Variants of a minibinder against bacterial gluconokinase

Target, bacterial gluconokinase: MTSEPVLLPPVVVMGVSGSGKSTVGTALAAALGVDFIDADDLHPAANKAKMAAGIPLTDTDRQPWLVLVGDALHAQPGRGPVIACSALKRVYRDTLRSSAPDAVFLELEAGKAELRARMEHRPEHFMPAALLDSQLETLQPLEADERGVVLDTSAPFAEVLTHAVAWLRASV

Starting binder: MTIAEYLRIFLSASPERRRAIMSFFGEPNEELVDLFLEAVENGAKEKNLLVFFEKVLESNPEGARGVKAALRQQ

Backbone model:
Amino acid sequence: MTSEPVLLPPVVVMGVSGSGKSTVGTALAAALGVDFIDADDLHPAANKAKMAAGIPLTDTDRQPWLVLVGDALHAQPGRGPVIACSALKRVYRDTLRSSAPDAVFLELEAGKAELRARMEHRPEHFMPAALLDSQLETLQPLEADERGVVLDTSAPFAEVLTHAVAWLRASV
Amino acid sequence: MTIAEYLRIFLSASPERRRAIMSFFGEPNEELVDLFLEAVENGAKEKNLLVFFEKVLESNPEGARGVKAALRQQ
């Protein structure tokens, strides 16, 4: 009776590899009572094959993937979902918004030294300096005209999550 | 016991018992605990709750030991 659904826009949790998108996104989705989707699960088979072979994706490769992510973003009007997606370039975010105009972006930010340390502890070999630098060079941070907020992941998890929830509740 | 096994026991408890168990967490974790308990009451998917529960336990290791001890007495 008092449980009328809170209308939640689609939420993209963005950032470089190792920034915690999947962990923060999963907990956020649980806290908000909506679905969580990892955008990497939406890649077409050809992209998955390239990623498994260690071949970088081109923007041409990303385009059909971004369409699928956009479809997922608007599939549940008023009910999120929360999608973890790197979304590093403004043009990628614009593509997502063309499918889901009300999508909001939560950018996970961590210091370069912290990201480097996280990446060097991964079991699979990852060339941390070169790959981290490449992702950071690719990253176009949220711009002032974009709906979203930057979350500092060097803060304790509790603060990151509560900030995200508070911002979303204030923006709805 | 695994974190998943602790979570299943936790989910089987009444809302009142769940809040009592989480009282092992104190400030500054109160807001995080409230969000977690809301997620449980709103029927969040167990796979998402597992990730969240693990992060809650990590946030206060002493509180987590109390929670785990209470759940083992089930």
């Amino acid at each position: 009776m008092t449980s009328e659904p809170v209308l939640l826009p689609p939420v993209v949790v963005m950032g470089v590899s190792g920034s915690g998108k999947s962990t923060v996104g999963t907990a956020l989705a649980a806290a908000l009572g909506v679905d969580f989707i990892d955008a990497d699960d939406l890649h077409p088979a050809a992209n998955k094959a390239k990623m498994a072979a260690g071949i970088p994706l081109t923007d041409t490769d990303r385009q059909p993937w971004l369409v699928l992510v956009g479809d997922a973003l608007h599939a549940q009007p008023g009910r999120g979902p929360v999608i973890a997606c790197s979304a590093l370039k403004r043009v990628y975010r614009d593509t997502l918004r063309s499918s889901a105009p009300d999508a909001v972006f939560l950018e996970l930010e961590a210091g370069k030294a912290e990201l480097r340390a996280r990446m060097e502890h991964r079991p699979e070999h990852f060339m941390p300096a070169a790959l981290l630098d490449s992702q950071l060079e690719t990253l176009q941070p949220l711009e002032a005209d974009e709906r979203g907020v930057v979350l500092d992941t060097s803060a304790p998890f509790a603060e990151v999550l509560t900030h995200a929830v508070a911002w979303l509740r204030a923006s709805v | 016991m695994t974190i998943a096994e602790y979570l299943r026991i936790f989910l089987s408890a009444s809302p009142e018992r769940r809040r009592a168990i989480m009282s092992f967490f104190g400030e500054p974790n109160e807001e995080l605990v409230d969000l977690f308990l809301e997620a449980v009451e709103n029927g969040a998917k167990e796979k998402n709750l597992l990730v969240f529960f693990e992060k809650v336990l990590e946030s206060n290791p002493e509180g987590a030991r109390g929670v785990k001890a209470a759940l083992r007495q089930q």

All structures and binding outcomes described here are computed predictions, and none has been measured.

1. In the variant with L to Y at position 35, the binder's predicted hold on the target is weaker, so the starting design remains the reference. L35, on binder helix 3, rests against target L161, T162 and V165. Tyrosine keeps T162 and V165 but loses L161, while binder L32 gains target F157. The large ring and its hydroxyl probably suit this mostly nonpolar patch less well than a compact aliphatic side chain.

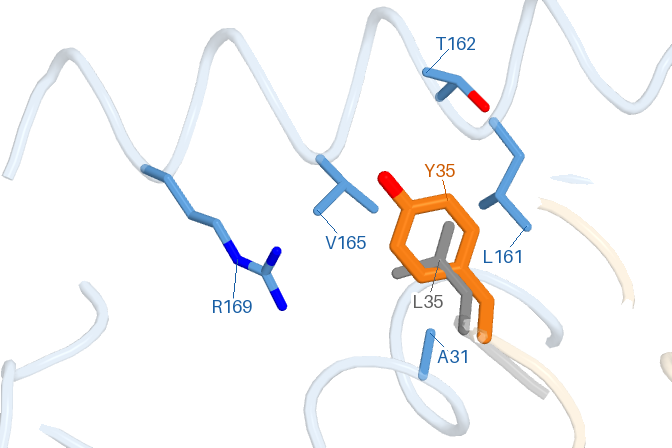
L to Y at position 35, with the old side chain in gray, the new one in orange and target A31, L161, T162, V165 and R169 in blue. In every panel, a dashed line is a polar contact in that particular model; the text follows the consensus of the predictions, so the two can differ.

2. Once F to T at position 52 is made, the modelled interaction is severely undermined. F52, on binder helix 4, spans target A27, A31 and L161, whereas threonine only grazes A27. Binder K55 also loses target T23, although binder L32 gains F157. A short, polar side chain probably leaves this hydrophobic surface poorly covered.

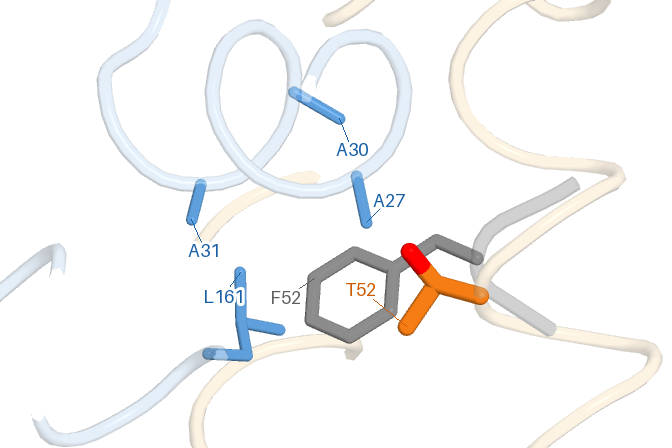
F to T at position 52, with target A27, A30, A31 and L161.

3. For predicted binding, A to E at position 44 is very harmful. A44 lies in a binder loop against target A30, and with glutamate there the binder cannot be placed reliably. No new contacts can be read, but a long, charged side chain plausibly fits badly where a methyl group meets a nonpolar surface.

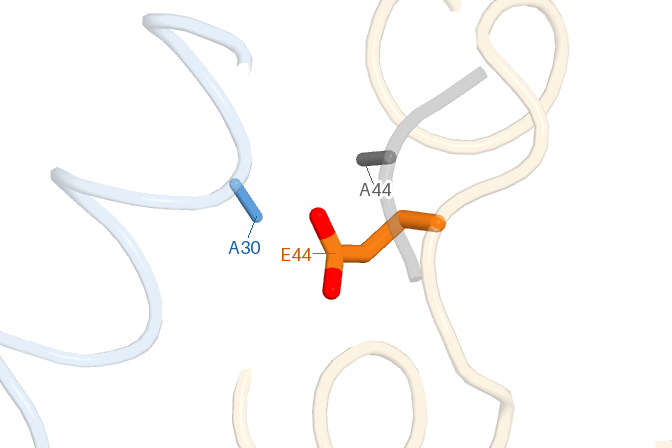
A to E at position 44, beside target A30.

4. According to the structural model, F to L at position 52 leaves binding about the same, and the reference keeps F52. Leucine retains target A27 and trades A31 and L161 for A30, while binder A39 loses its contact with A30. Unlike threonine, leucine seems to supply enough hydrophobic bulk to stand in for the ring, even with a shifted footprint.

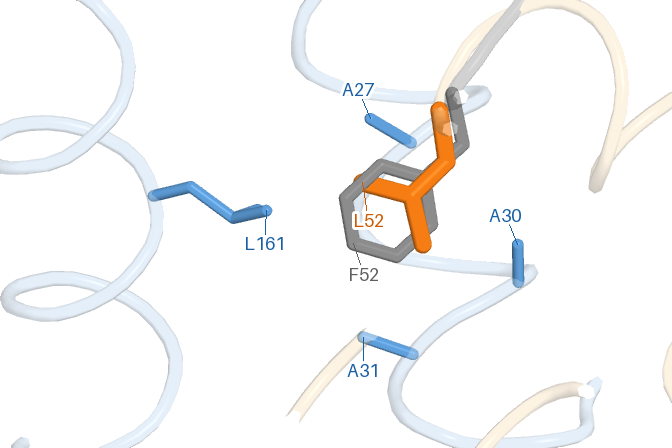
F to L at position 52, with target A27, A30, A31 and L161.

5. With L to I at position 35, predicted binding goes up, and this variant becomes the reference. Isoleucine keeps target T162 and V165 and meets A31 in place of L161, while binder A39 eases away from target A30. Since leucine and isoleucine are isomers, shape is the likely cause: branching nearer the backbone may fit better between the target helices. Tyrosine also gives up L161, so that loss alone explains neither outcome.

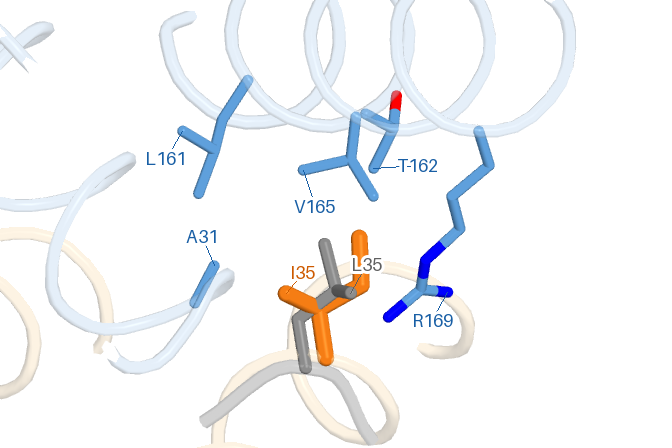
L to I at position 35, with target A31, L161, T162, V165 and R169.

6. Against the reference, A to W at position 39 is predicted to bind far more weakly. A39, on binder helix 3, only brushes target A30 and A31, and the tryptophan variant has no dependable bound arrangement. Light contact need not mean spare room, and the indole ring probably cannot fit this close to the target helix.

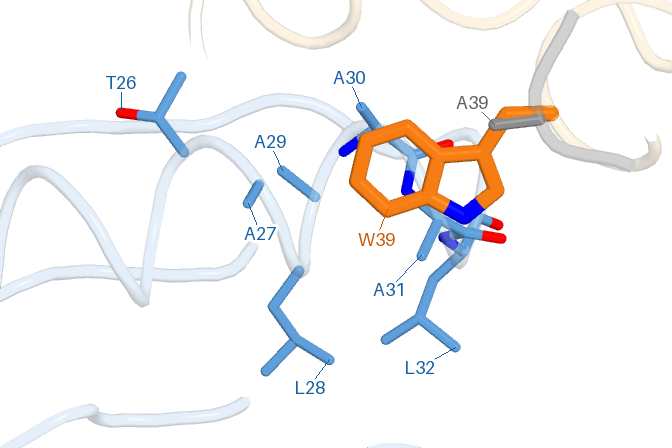
A to W at position 39, laid onto the reference pose, with target residues T26 through L32.

7. In the variant with K to F at position 55, the binder's computed hold is much weaker. K55, on binder helix 4, lies along target T23 and F157. An aromatic neighbour for F157 is chemically plausible, yet the model finds no convincing placement for this variant. Lysine may suit the site because its flexible hydrocarbon stem can make contact while its charged tip stays in water.

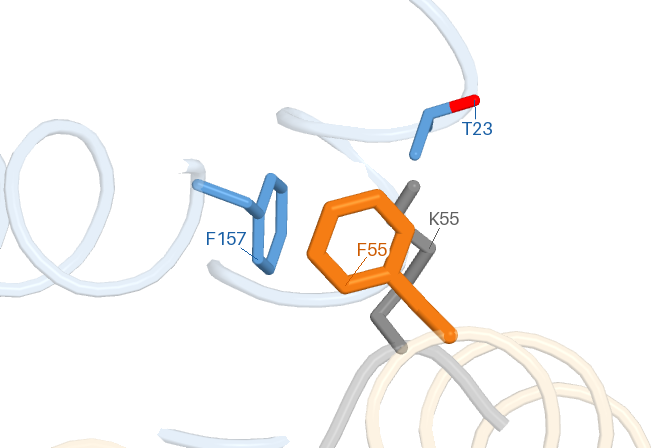
K to F at position 55, with target T23 and F157.

8. Once A to R at position 44 is made, the predicted interaction is weakened. The binder loop loses its alanine contact with target A30, and the arginine comes close to target R79, where like charges probably repel. Glutamate also fares badly here, which suggests that the position needs a small, neutral side chain more than either charge.

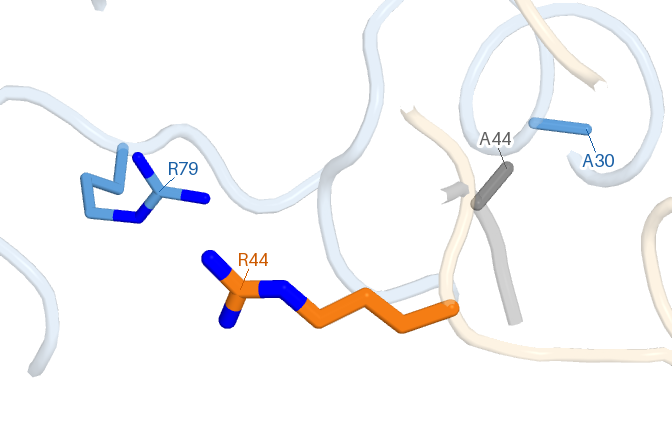
A to R at position 44, with target A30 and R79.

9. For modelled binding, I to E at position 35 is highly damaging. Binder I35 nestles among target A31, T162 and V165, whereas the glutamate variant's position on the target is uncertain. Burying a carboxylate in this largely nonpolar patch would strip away its water, a cost that nearby target R169 apparently does not repay.

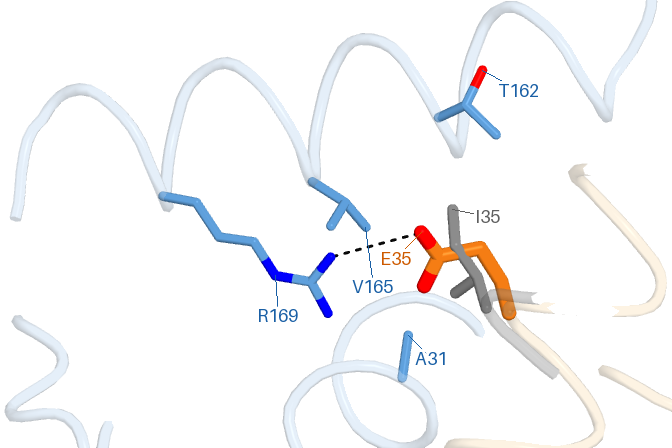
I to E at position 35, with target A31, T162, V165 and R169.

10. According to the structural model, F to M at position 25 increases binding, and M25 joins I35 in the reference. The position is on binder helix 2, and neither side chain makes a consistent contact with the target. The contacts do not explain the gain, though an effect on the binder's own packing is possible.

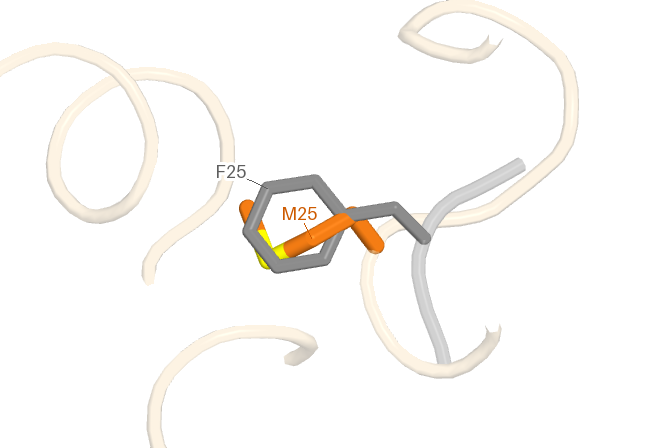
F to M at position 25, with no target residue near enough to be drawn.

11. With A to T at position 39, predicted binding goes down sharply. Alanine's glancing contact with target A30 and A31 gives way to a complex that cannot be modelled with confidence. Threonine is far smaller than tryptophan, so space here may be very tight. Its hydroxyl and its lower preference for helices could also count against it.

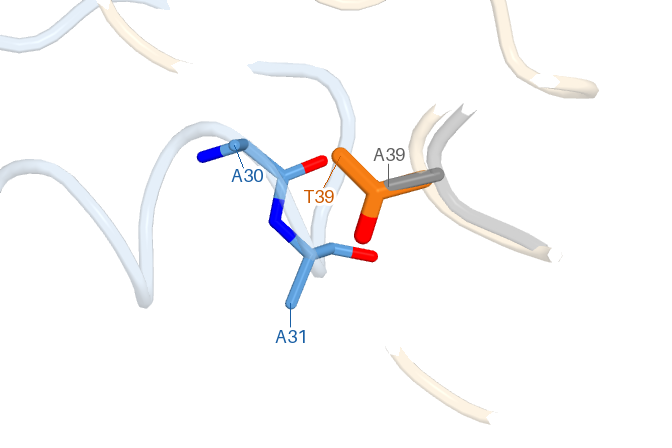
A to T at position 39, laid onto the reference pose, with target A30 and A31.

12. Compared with the reference, E to Y at position 31 gives weaker predicted binding. Both side chains touch target T162 from binder helix 3, so the ring adds no new partner. Elsewhere, binder F52 loses target F157, which suggests that the substitution disturbs how the rest of the interface sits.

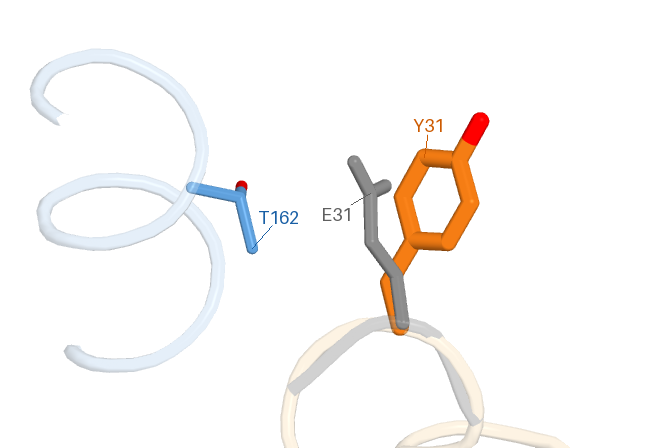
E to Y at position 31, beside target T162.

13. In the variant with E to L at position 31, the binder's expected hold is essentially unchanged, and E31 stays in the reference. Leucine maintains the contact with target T162, so a charge seems unnecessary here. Binder L32 loses target F157 and L161, and binder I35 loses V165. The contacts do not show why these losses carry no clear cost.

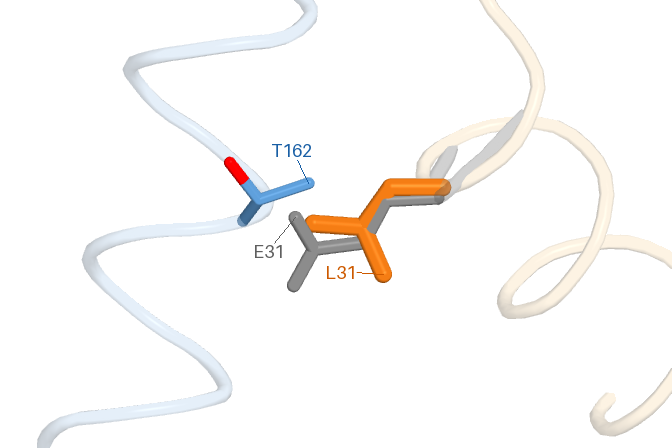
E to L at position 31, beside target T162.

14. Once N to H at position 48 is made, the computed interaction is undermined. N48, on binder helix 4, touches target T26 and A30, while histidine keeps only T26. Binder A39 gains target A30, but binder F52 loses it, and binder L32 parts from target F157 and L161. The bulkier ring may shift the binder enough to loosen its hydrophobic contacts.

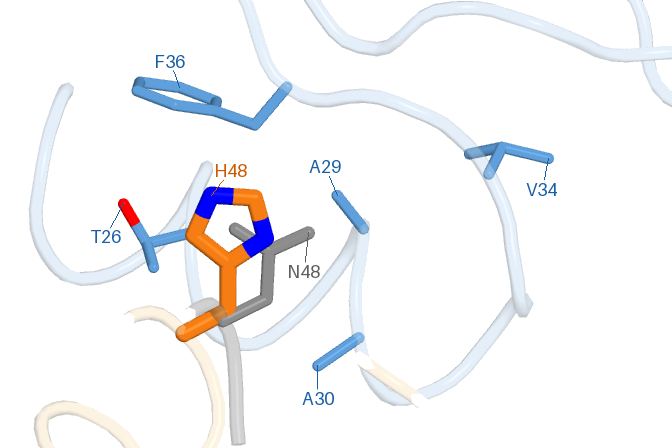
N to H at position 48, with target T26, A29, A30, V34 and F36.

15. For predicted binding, F to M at position 52 is strongly detrimental. In the current reference, binder F52 reaches A27, A30 and A31 on one target helix and F157 and L161 on another. Methionine keeps only the alanines, and binder L32 also loses F157 and L161. Leucine is tolerated in the starting design without reaching that second helix, so reach is probably only part of the story. Methionine's flexibility or the changed reference may matter too.

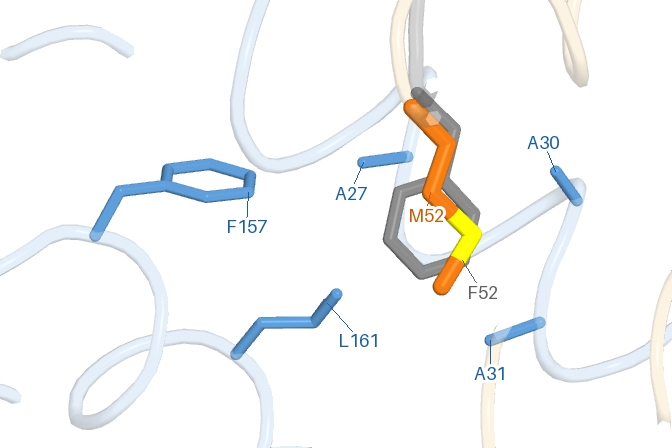
F to M at position 52, with target A27, A30, A31, F157 and L161.

16. According to the structural model, N to L at position 29 greatly increases binding, and the variant becomes the reference. This binder loop residue only skims target A158, whether it is asparagine or leucine, so the contacts do not account for the gain. Leucine might settle the loop before helix 3, or be easier to remove from water beside a nonpolar surface.

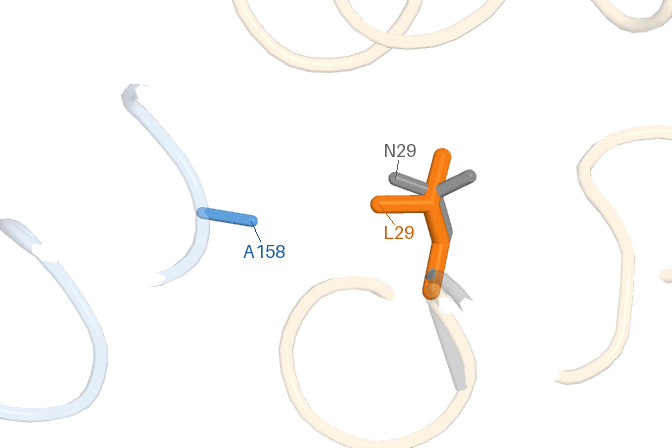
N to L at position 29, beside target A158.

The best design overall is variant 16, which carries F to M at position 25, N to L at position 29 and L to I at position 35. Its predicted binding is far better than that of the starting design, and its interface is modelled with confidence.

Final binder: MTIAEYLRIFLSASPERRRAIMSFMGEPLEELVDIFLEAVENGAKEKNLLVFFEKVLESNPEGARGVKAALRQQ

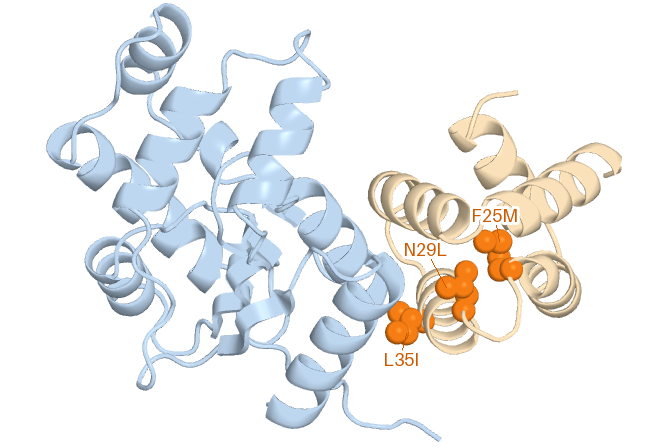
The whole final complex, with the target in pale blue, the binder in pale orange and the side chains that differ from the start as orange spheres.

The predictions favor a binder whose helices 3 and 4 cover the largely nonpolar surface formed by target A27, A30, A31, F157, A158, L161, T162 and V165. Binder L32, I35 and F52 supply the hydrophobic centre. Position 35 does best with a compact aliphatic side chain, with isoleucine ahead of leucine. Position 52 favors phenylalanine, with leucine comparable in the starting design.

Around that centre, binder N48 meets target T26 and A30, binder V51 meets T23 and T26, and binder K55 meets T23 and F157. Salt bridges join binder E38 to target R169 and binder K45 to target D35. Binder L32, E38, K45 and V51 are never varied, so the case for them rests on modelled contacts alone. Position 31 accepts glutamate or leucine, and M25 and L29 are favored despite little or no direct contact.

The predictions also favor keeping alanine at binder positions 39 and 44, close to target A30, where every larger replacement tried does worse. The other substitutions to avoid are glutamate or tyrosine at position 35, threonine or methionine at 52, tyrosine at 31, histidine at 48 and phenylalanine at 55.